Remodelling a Minibinder Interface on a Bacterial DNA-Binding Protein

A tryptophan on a beta strand is the most distinctive feature of this site. It offers a broad aromatic face and, at its edge, a ring nitrogen able to hydrogen-bond. The target is a DNA-binding protein from Eubacteriales, and the binder is a small helical protein of 84 residues.

Target sequence: MLSPLEIPLPVVQKLDELSELIKRHPQYIPVPELSRFLGVNPDGLRASMEHGQCPFGFPWQKSPNGYRSFKVPTVPFYLWYTQGGPFKWQAGKEKEDQL

Starting binder sequence: SLPGETPEERKQREAARKAVNAFFKRNAKDLPAFFMLQFALEDEAEEKGDKAMLAKLAKLMNKLASPGVSVSGVLADLKEIAKQ

Computed backbone of the complex, before any changes:
């Protein structure tokens, strides 16, 4: 059982997939795998990190001329995901009113 | 609203969401600062093959999941490791 806080129903429906993702990536989640899990475009996810719109993912560049990468530390993503973040971030709020 | 959700369940879900948002807002400076330093130290340790340092860094990062964590305190601990 995750946190004693109540887990939103959409998160409950994907908990097995979430567990597998975290087991494969205990420290950092690759953007392609994360975007598949979230159902979002990976370029859009990267853009959200670049522009400071993603609280759990960070652009990283070792040197001024090095490759830019995008790092998603597993712990902040897990906290964000299991505590209701997807409803706010995915514009899923636009869809929550459809019932 | 979620299917089958009671008013109390909705209230708890919204409170949890607010708590997560407040956590990220409260730590908006220290979380990025922590990860920028963490990434740099990990890159250095990987290049040196320093497995002990990588284990220290992983342990410190996992402290962020602890209830009641002081992100500024974990960042201070990371800065101490960086002096080594």

The tryptophan is the target's W60. Beside it lie F58 on the same strand region, P73 and P76, and the positively charged K62. Y28 and Q27 border one side of the site; W80, Q83 and G84 lie toward another. In the starting design, helix 1 of the binder supplied most of the contacts. Its F35, M36 and F39 packed against F58 and neighboring residues, A40 lay against W60, and F24 met P55, P76 and W80. Polar contacts surrounded this greasy center: E42 hydrogen-bonded to Y28, D43 to W60, and E47 formed a salt bridge with K62. Helix 2 added M61 near Q27 and Y28, and A65 against V75.

Every structure and every verdict on binding below comes from computation; nothing was measured in the laboratory. Each mutant is compared with the parent, the best design up to that point.

1. The first mutant carried E9R/A40M, both in helix 1. Computed binding went down sharply, and the parent was kept. In the parent, E9 had no lasting contact with the target, whereas A40 packed on W60. The model found no reliable placement for the mutant, so its new contacts cannot be read. One plausible inference is that methionine, much larger than alanine, crowded the surface at W60, but the two replacements were not separated.

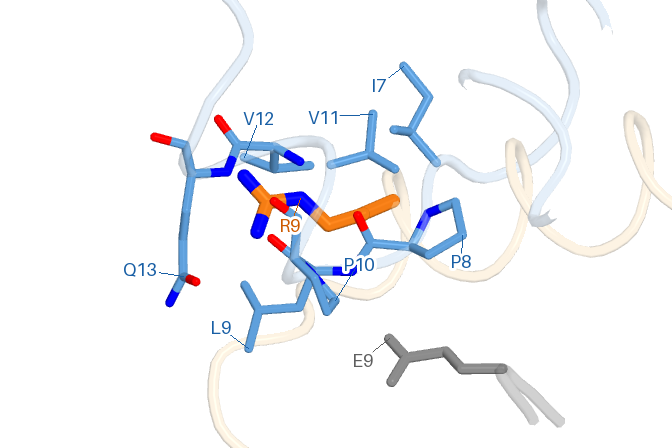
E9R, with the mutant laid onto the parent's pose: old side chain gray, new one orange, and target residues I7 to Q13 blue. Throughout, dashed lines are the polar contacts of just the one model drawn; the discussion ignores those that don't recur across predictions.

2. The next mutant combined S1N/V20L/A65L, at the binder's leading loop, helix 1 and helix 2. It was far less likely to bind, by the model, and the parent stayed in place. S1 had touched nothing steadily; V20 had packed on the target's Q83, and A65 on V75. No trustworthy pose emerged for the mutant. Leucine is bulkier than either valine or alanine, so crowding may have contributed, though the trial cannot say at which position.

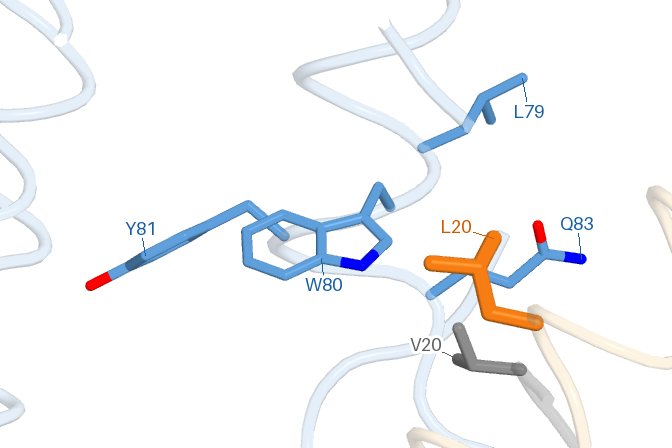
V20L in close-up, with target residues L79, W80, Y81 and Q83.

3. N21Q/F35Q changed two helix 1 positions. Together the replacements were computed to be strongly unfavorable, and the parent was retained. N21 had no steady partner on the target, but F35 packed against F58, P73 and P76. Glutamine is polar and lacks an aromatic ring, which probably suits that nonpolar surface poorly. The mutant's own contacts could not be determined with confidence, and N21Q was not tested apart from F35Q.

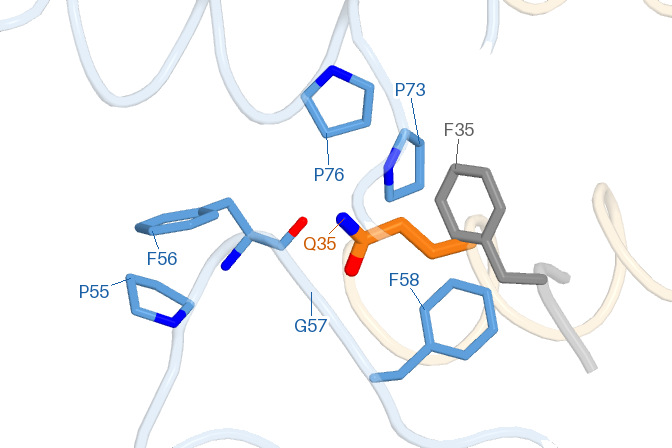
F35Q in close-up, with target residues P55, F56, G57, F58, P73 and P76.

4. F35E/D43Q returned to position 35 and added a second helix 1 replacement. Predicted affinity decreased, plainly though not drastically, and the parent was unchanged. The parent's F35 lay against F58, P73 and P76, while D43 hydrogen-bonded to W60. Glutamate would bring a negative charge to the nonpolar patch, a likely handicap. Glutamine at 43 gives up the acid's charge, but its share of the loss is unknown, since the mutant had no dependable pose.

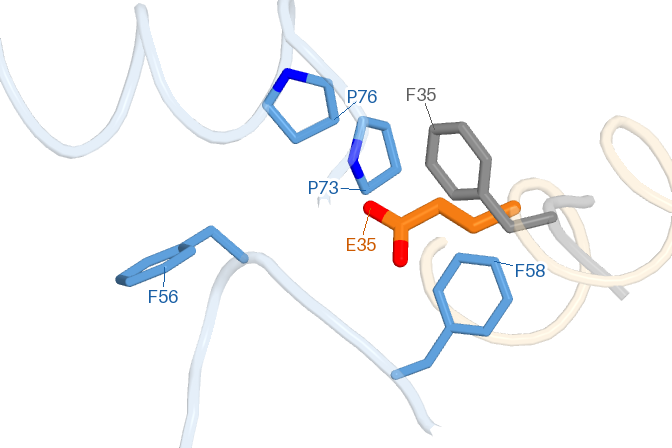
F35E in close-up, with target residues F56, F58, P73 and P76.

5. Q12M/L64E paired a helix 1 replacement with one in helix 2. The pair was expected to hurt binding badly, and the parent was carried on. Q12 had made no steady contact; L64 had only grazed V75 and L79. Putting a charged glutamate near those two nonpolar residues is a reasonable suspect. Still, the model gave no clear placement of the mutant, and the pairing leaves the blame unassigned.

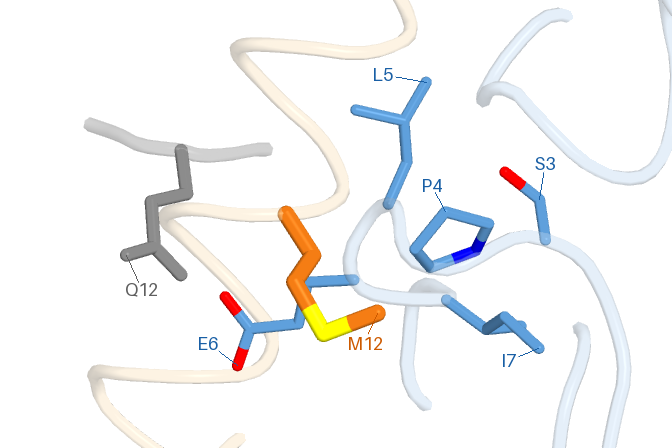
Q12M, with the mutant laid onto the parent's pose, and target residues S3, P4, L5, E6 and I7.

6. P32Y/D43E replaced two residues of helix 1. Computed binding went up by a large margin, and this mutant became the new parent. P32 had packed on F58, and Y32 touched it only lightly, so that contact does not explain the gain. E43 kept the hydrogen bond to W60 and also packed on W60 and K62; its negative charge plausibly suits the positive lysine. Elsewhere, the binder's R17 gained packing on W80 and G84 and a side-chain hydrogen bond to the backbone of G84, while L2 lost its contact with P10. The benefit belongs to the pair.

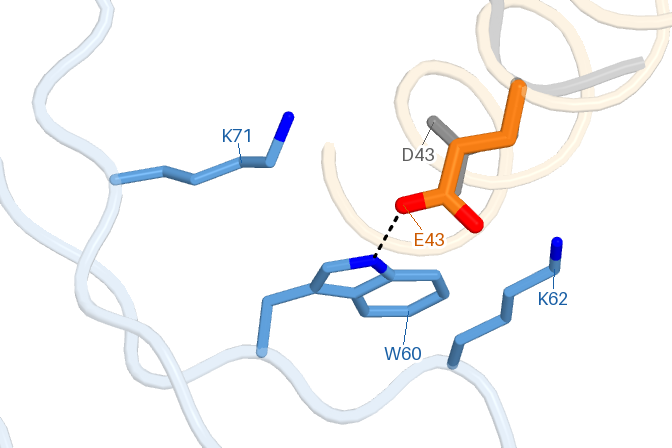
D43E in close-up, with target residues W60, K62 and K71.

7. E43D/S66D restored aspartate in helix 1 and placed another in the loop after helix 2. The model saw essentially no change, so the parent, with E43, was kept. D43 still hydrogen-bonded to W60 and packed on K62, though it no longer packed on W60. S66 had no steady target contact, and neither did D66. Y32 now packed on F58 and M61 on Y28, but R17 lost its packing on W80. Preserving the acid's charge at 43 may explain why the shorter side chain was tolerated.

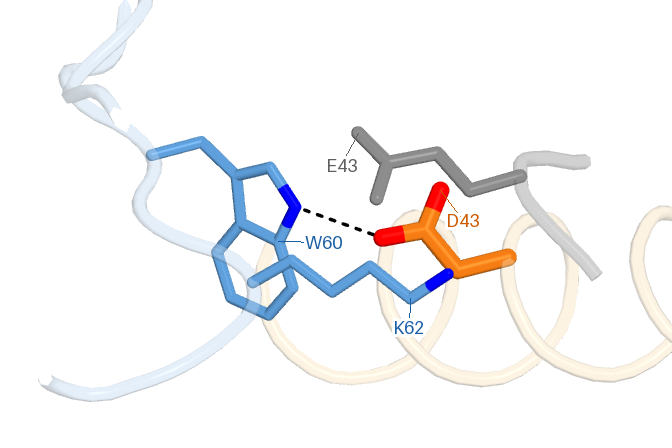
E43D in close-up, with target residues W60 and K62.

8. E9Q/Q38T/M61K made two replacements in helix 1 and one in helix 2. Predicted affinity increased, and the mutant became the parent. The clearest new contacts were at 61: methionine had only brushed Q27, Y28, P73 and V75, whereas K61 hydrogen-bonded to Q27 and Y28 and packed on Y28. A polar, charged side chain plausibly suits these polar partners better. At 38, threonine touched Y28 as lightly as glutamine had. Q9 lost a faint contact with E6, and F39 lost its packing on P73. The three replacements share the credit.

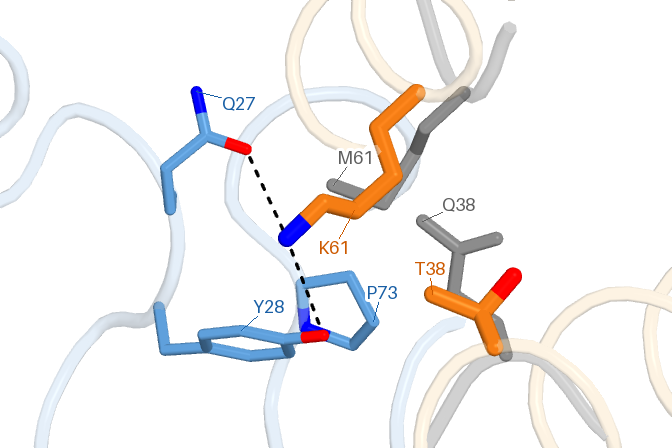
M61K and Q38T in close-up, with target residues Q27, Y28 and P73.

9. L2M/E42D altered the leading loop and helix 1. This mutant was less likely to bind, by the model, and did not displace the parent. At position 2, both leucine and methionine packed on the target's F87. At 42, aspartate kept the hydrogen bond to Y28 but lost the packing that glutamate had provided, perhaps because its side chain is shorter. F39 regained packing on P73, while E43 lost its contact with K62. Which change mattered most remains open.

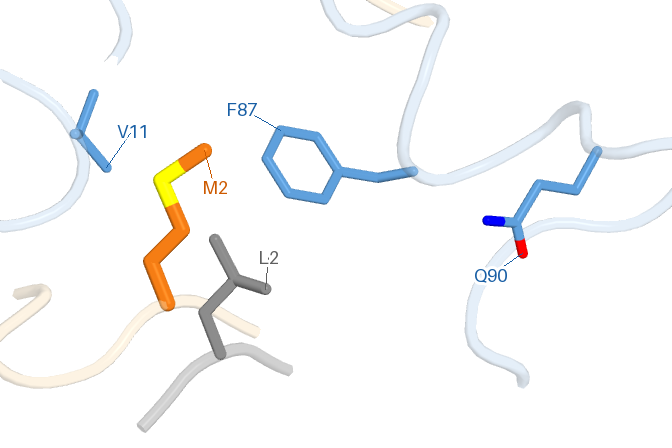
L2M in close-up, with target residues V11, F87 and Q90.

10. A16L/E42M again involved two helix 1 positions. Computed binding dropped steeply, and the parent remained. A16 had merely skimmed Q83 and G84, but E42 had both hydrogen-bonded to Y28 and packed on it. Methionine is nonpolar and a poor substitute in a hydrogen bond, so losing that polar link is a likely part of the damage. The mutant's pose was too uncertain to confirm this, or to rule out harm from A16L.

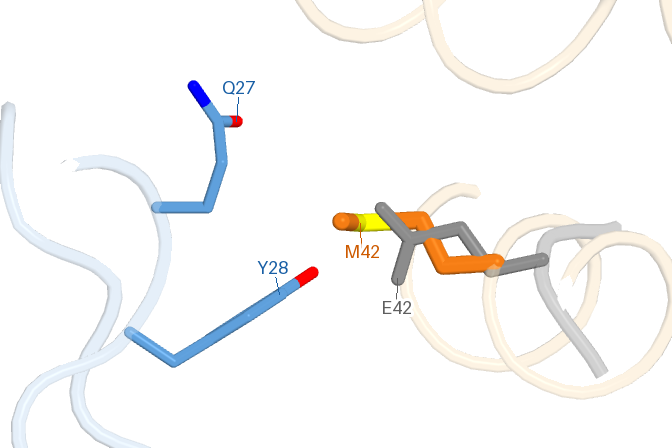
E42M, with the mutant laid onto the parent's pose, and target residues Q27 and Y28.

11. E43D/A65T joined a helix 1 replacement to one in helix 2. Computed binding was about level with the parent, which was kept. D43 held K62 as E43 had, and added a hydrogen bond to W60. At 65, alanine's packing on V75 gave way to light contact with V75 and L79. R17 gained a backbone-to-backbone hydrogen bond with Q83, and V20 and F23 gained packing on L79. These additions brought no computed benefit, and the contacts do not show why. Threonine is only modestly larger than alanine, which may be why it was tolerated.

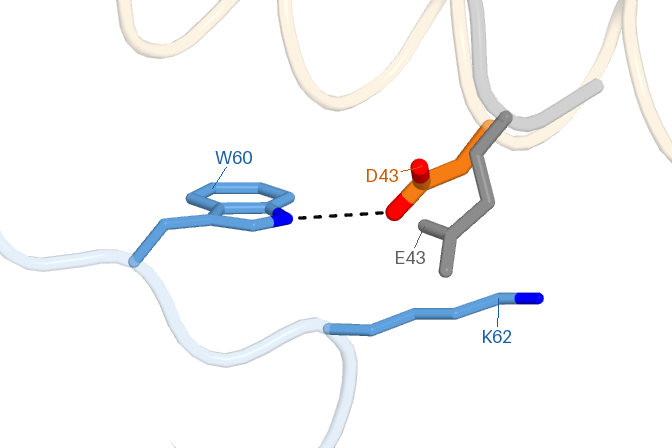
E43D in close-up, with target residues W60 and K62.

12. L31A/A65W shortened a side chain in helix 1 and greatly enlarged one in helix 2. The combination was computed to be highly unfavorable, and the parent stood. L31 had only lightly touched F58, whereas A65 packed on V75. Tryptophan is far larger than alanine and may not have fitted there. With no credible pose for the mutant, that remains an inference, and L31A may also have contributed.

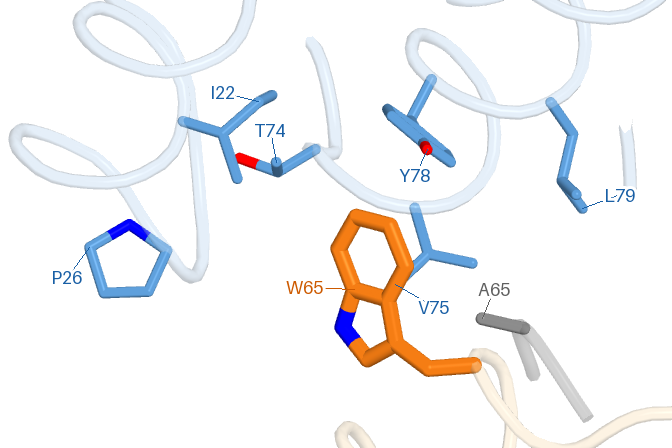
A65W in close-up, with target residues I22, P26, T74, V75, Y78 and L79.

13. R17M/T38L put nonpolar side chains at two helix 1 positions. It was expected to hurt binding severely, and the parent was not replaced. R17 had packed on G84 and hydrogen-bonded to its backbone; M17 only grazed K88. Methionine cannot replace arginine's charge or hydrogen-bonding ability, a probable cost. L38 touched Y28 as faintly as T38 had. The whole binder also shifted on the target, with L2 gaining a contact with P10, so the effects cannot be cleanly divided.

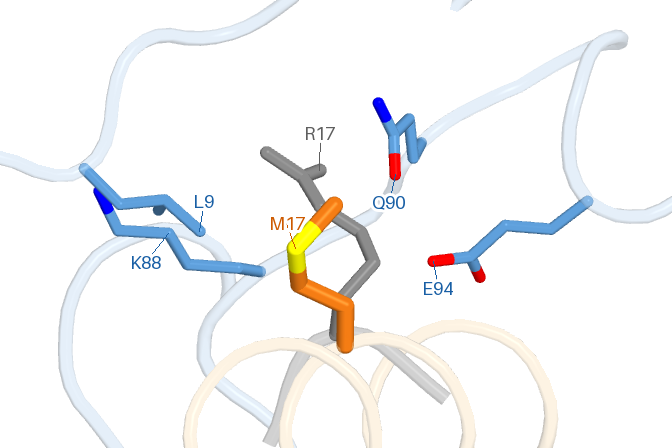
R17M, with the old binder laid onto the new pose, and target residues L9, K88, Q90 and E94.

14. A16R/E43D changed two positions in helix 1. Predicted affinity increased, and this mutant was adopted as the parent. A16 had barely reached Q83 and G84, but R16 packed on the target's L2, Q83, W89 and E94. Arginine's length and positive charge plausibly suit this surface, which includes the negative E94. D43 packed on K62 and hydrogen-bonded to W60. Since E43D had twice made little difference in other pairs, R16 is the likelier source of the gain, but the binder's pose shifted too and no mutant isolated it.

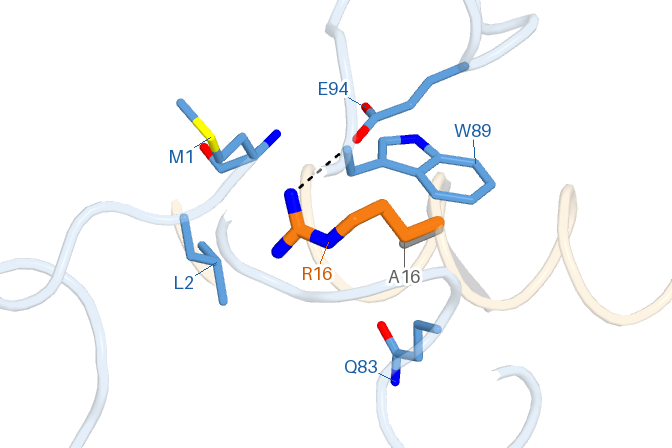
A16R, with the old binder laid onto the new pose, and target residues M1, L2, Q83, W89 and E94.

15. M36W/E42I targeted two contact positions in helix 1. By the model, binding became far less likely, and the parent was preserved. M36 had packed on F58 and W60; E42 had packed on Y28 and hydrogen-bonded to it. Isoleucine's side chain cannot form that hydrogen bond, which probably hurt. Tryptophan at 36 is also much bulkier than methionine, but the mutant had no settled pose from which to judge its fit.

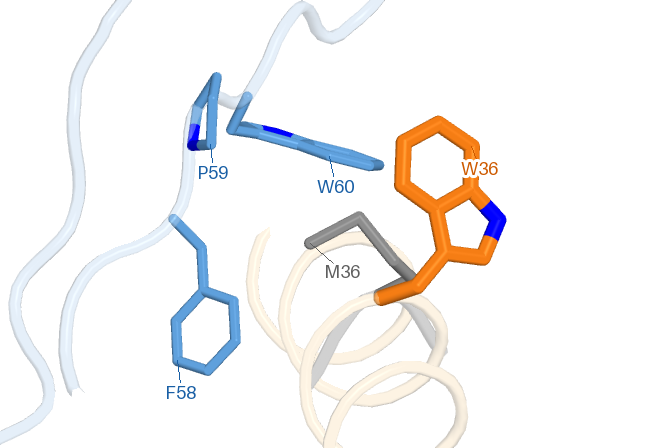
M36W, with the mutant laid onto the parent's pose, and target residues F58, P59 and W60.

16. Y32K/E44K/V74L covered two helix 1 positions and one in helix 3. The result was neutral: computed binding hardly moved, and the parent was kept. Y32 had packed on F58, while K32 touched it only lightly. Positions 44 and 74 had no steady target contact before or after. L64 gained packing on P76, which might have offset the weaker contact at 32, although the trial does not establish that.

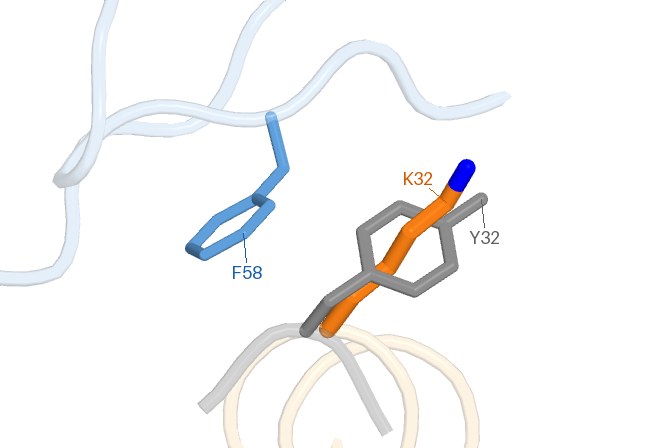
Y32K in close-up, with target residue F58.

17. F24Y/M36K replaced two nonpolar contact residues in helix 1. Computed binding fell heavily, and the parent was retained. Y24 still packed on P55 and W80, and its side chain hydrogen-bonded to the backbone of P76. K36 kept its packing on W60 but lost F58. A charged lysine is probably a poor match for the aromatic F58, which makes M36K a reasonable suspect. The pose moved as well, and F24Y was not tested alone.

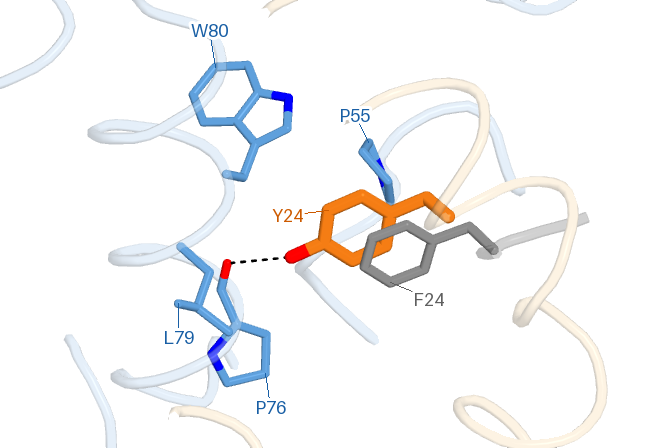
F24Y in close-up, with target residues P55, P76, L79 and W80.

18. E5D/Q12M/A19R changed a loop residue and two positions in helix 1. Predicted affinity was practically unchanged, so the parent was kept. E5 had lightly touched P8, and D5 instead brushed L9. Q12 had grazed E6 and E94, while M12 grazed L5. Position 19 had no steady contact with either side chain. Such slight contacts probably carry little of the interface, though the pose did shift.

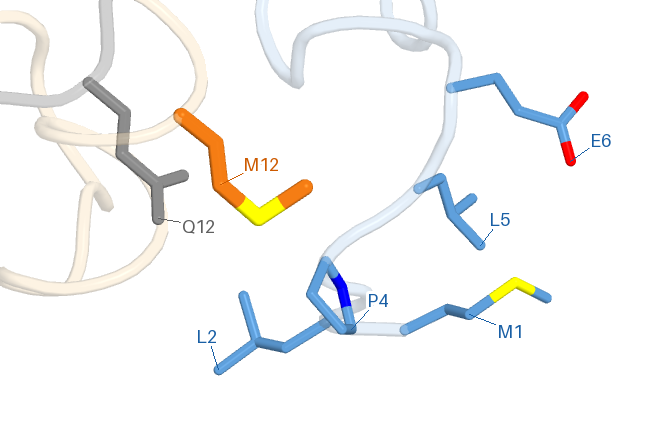
Q12M in close-up, with target residues M1, L2, P4, L5 and E6.

The best design overall was therefore the A16R/E43D mutant. It differs from the start by E9Q, A16R, P32Y, Q38T and M61K; position 43 is aspartate again. Its computed binding is far better than the starting design's.

Final binder sequence: SLPGETPEQRKQREARRKAVNAFFKRNAKDLYAFFMLTFALEDEAEEKGDKAMLAKLAKLKNKLASPGVSVSGVLADLKEIAKQ

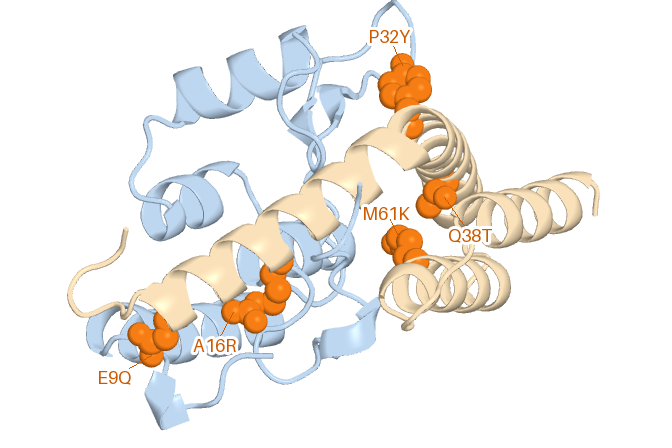
The whole final complex, with the target pale blue, the binder pale orange, and the side chains that differ from the start as orange spheres.

What this target wants, as far as the predictions show, is a nonpolar center with well-placed polar contacts around it. The binder's F35 should stay aromatic against F58, P73 and P76: both glutamine and glutamate lost there, each alongside another replacement. M36, facing F58 and W60, favors a flexible nonpolar side chain; tryptophan and lysine both appeared in much weaker pairs. F24 and F39 also pack in this region, but F24Y was tried only with M36K, and F39 was never changed.

Small side chains seem best where helices lie close to the target. A40 against W60 is best left small, with methionine there a suspect in one poor pair. At 65, alanine or threonine was acceptable, while mutants with leucine or tryptophan fared far worse.

Around the rim, the predictions favor charge and polarity matched to the target. Position 42 wants glutamate, which both packs on Y28 and hydrogen-bonds to it; aspartate, methionine and isoleucine all came in losing pairs. Position 43 wants an acid near W60 and K62, with aspartate and glutamate nearly interchangeable. E47 offers a salt bridge to K62, though it was not tested. Lysine at 61 suits Q27 and Y28, arginine at 16 suits the surface around W89 and E94, and R17 is worth keeping near G84, all with the doubt that comes from combined replacements. Position 32 is more permissive: tyrosine came with a large gain over proline, yet lysine did about as well as tyrosine.

The main things to avoid are polar or charged side chains against F58 and the prolines, oversized ones at 40 and 65, and nonpolar ones where E42 or R17 makes its hydrogen bond.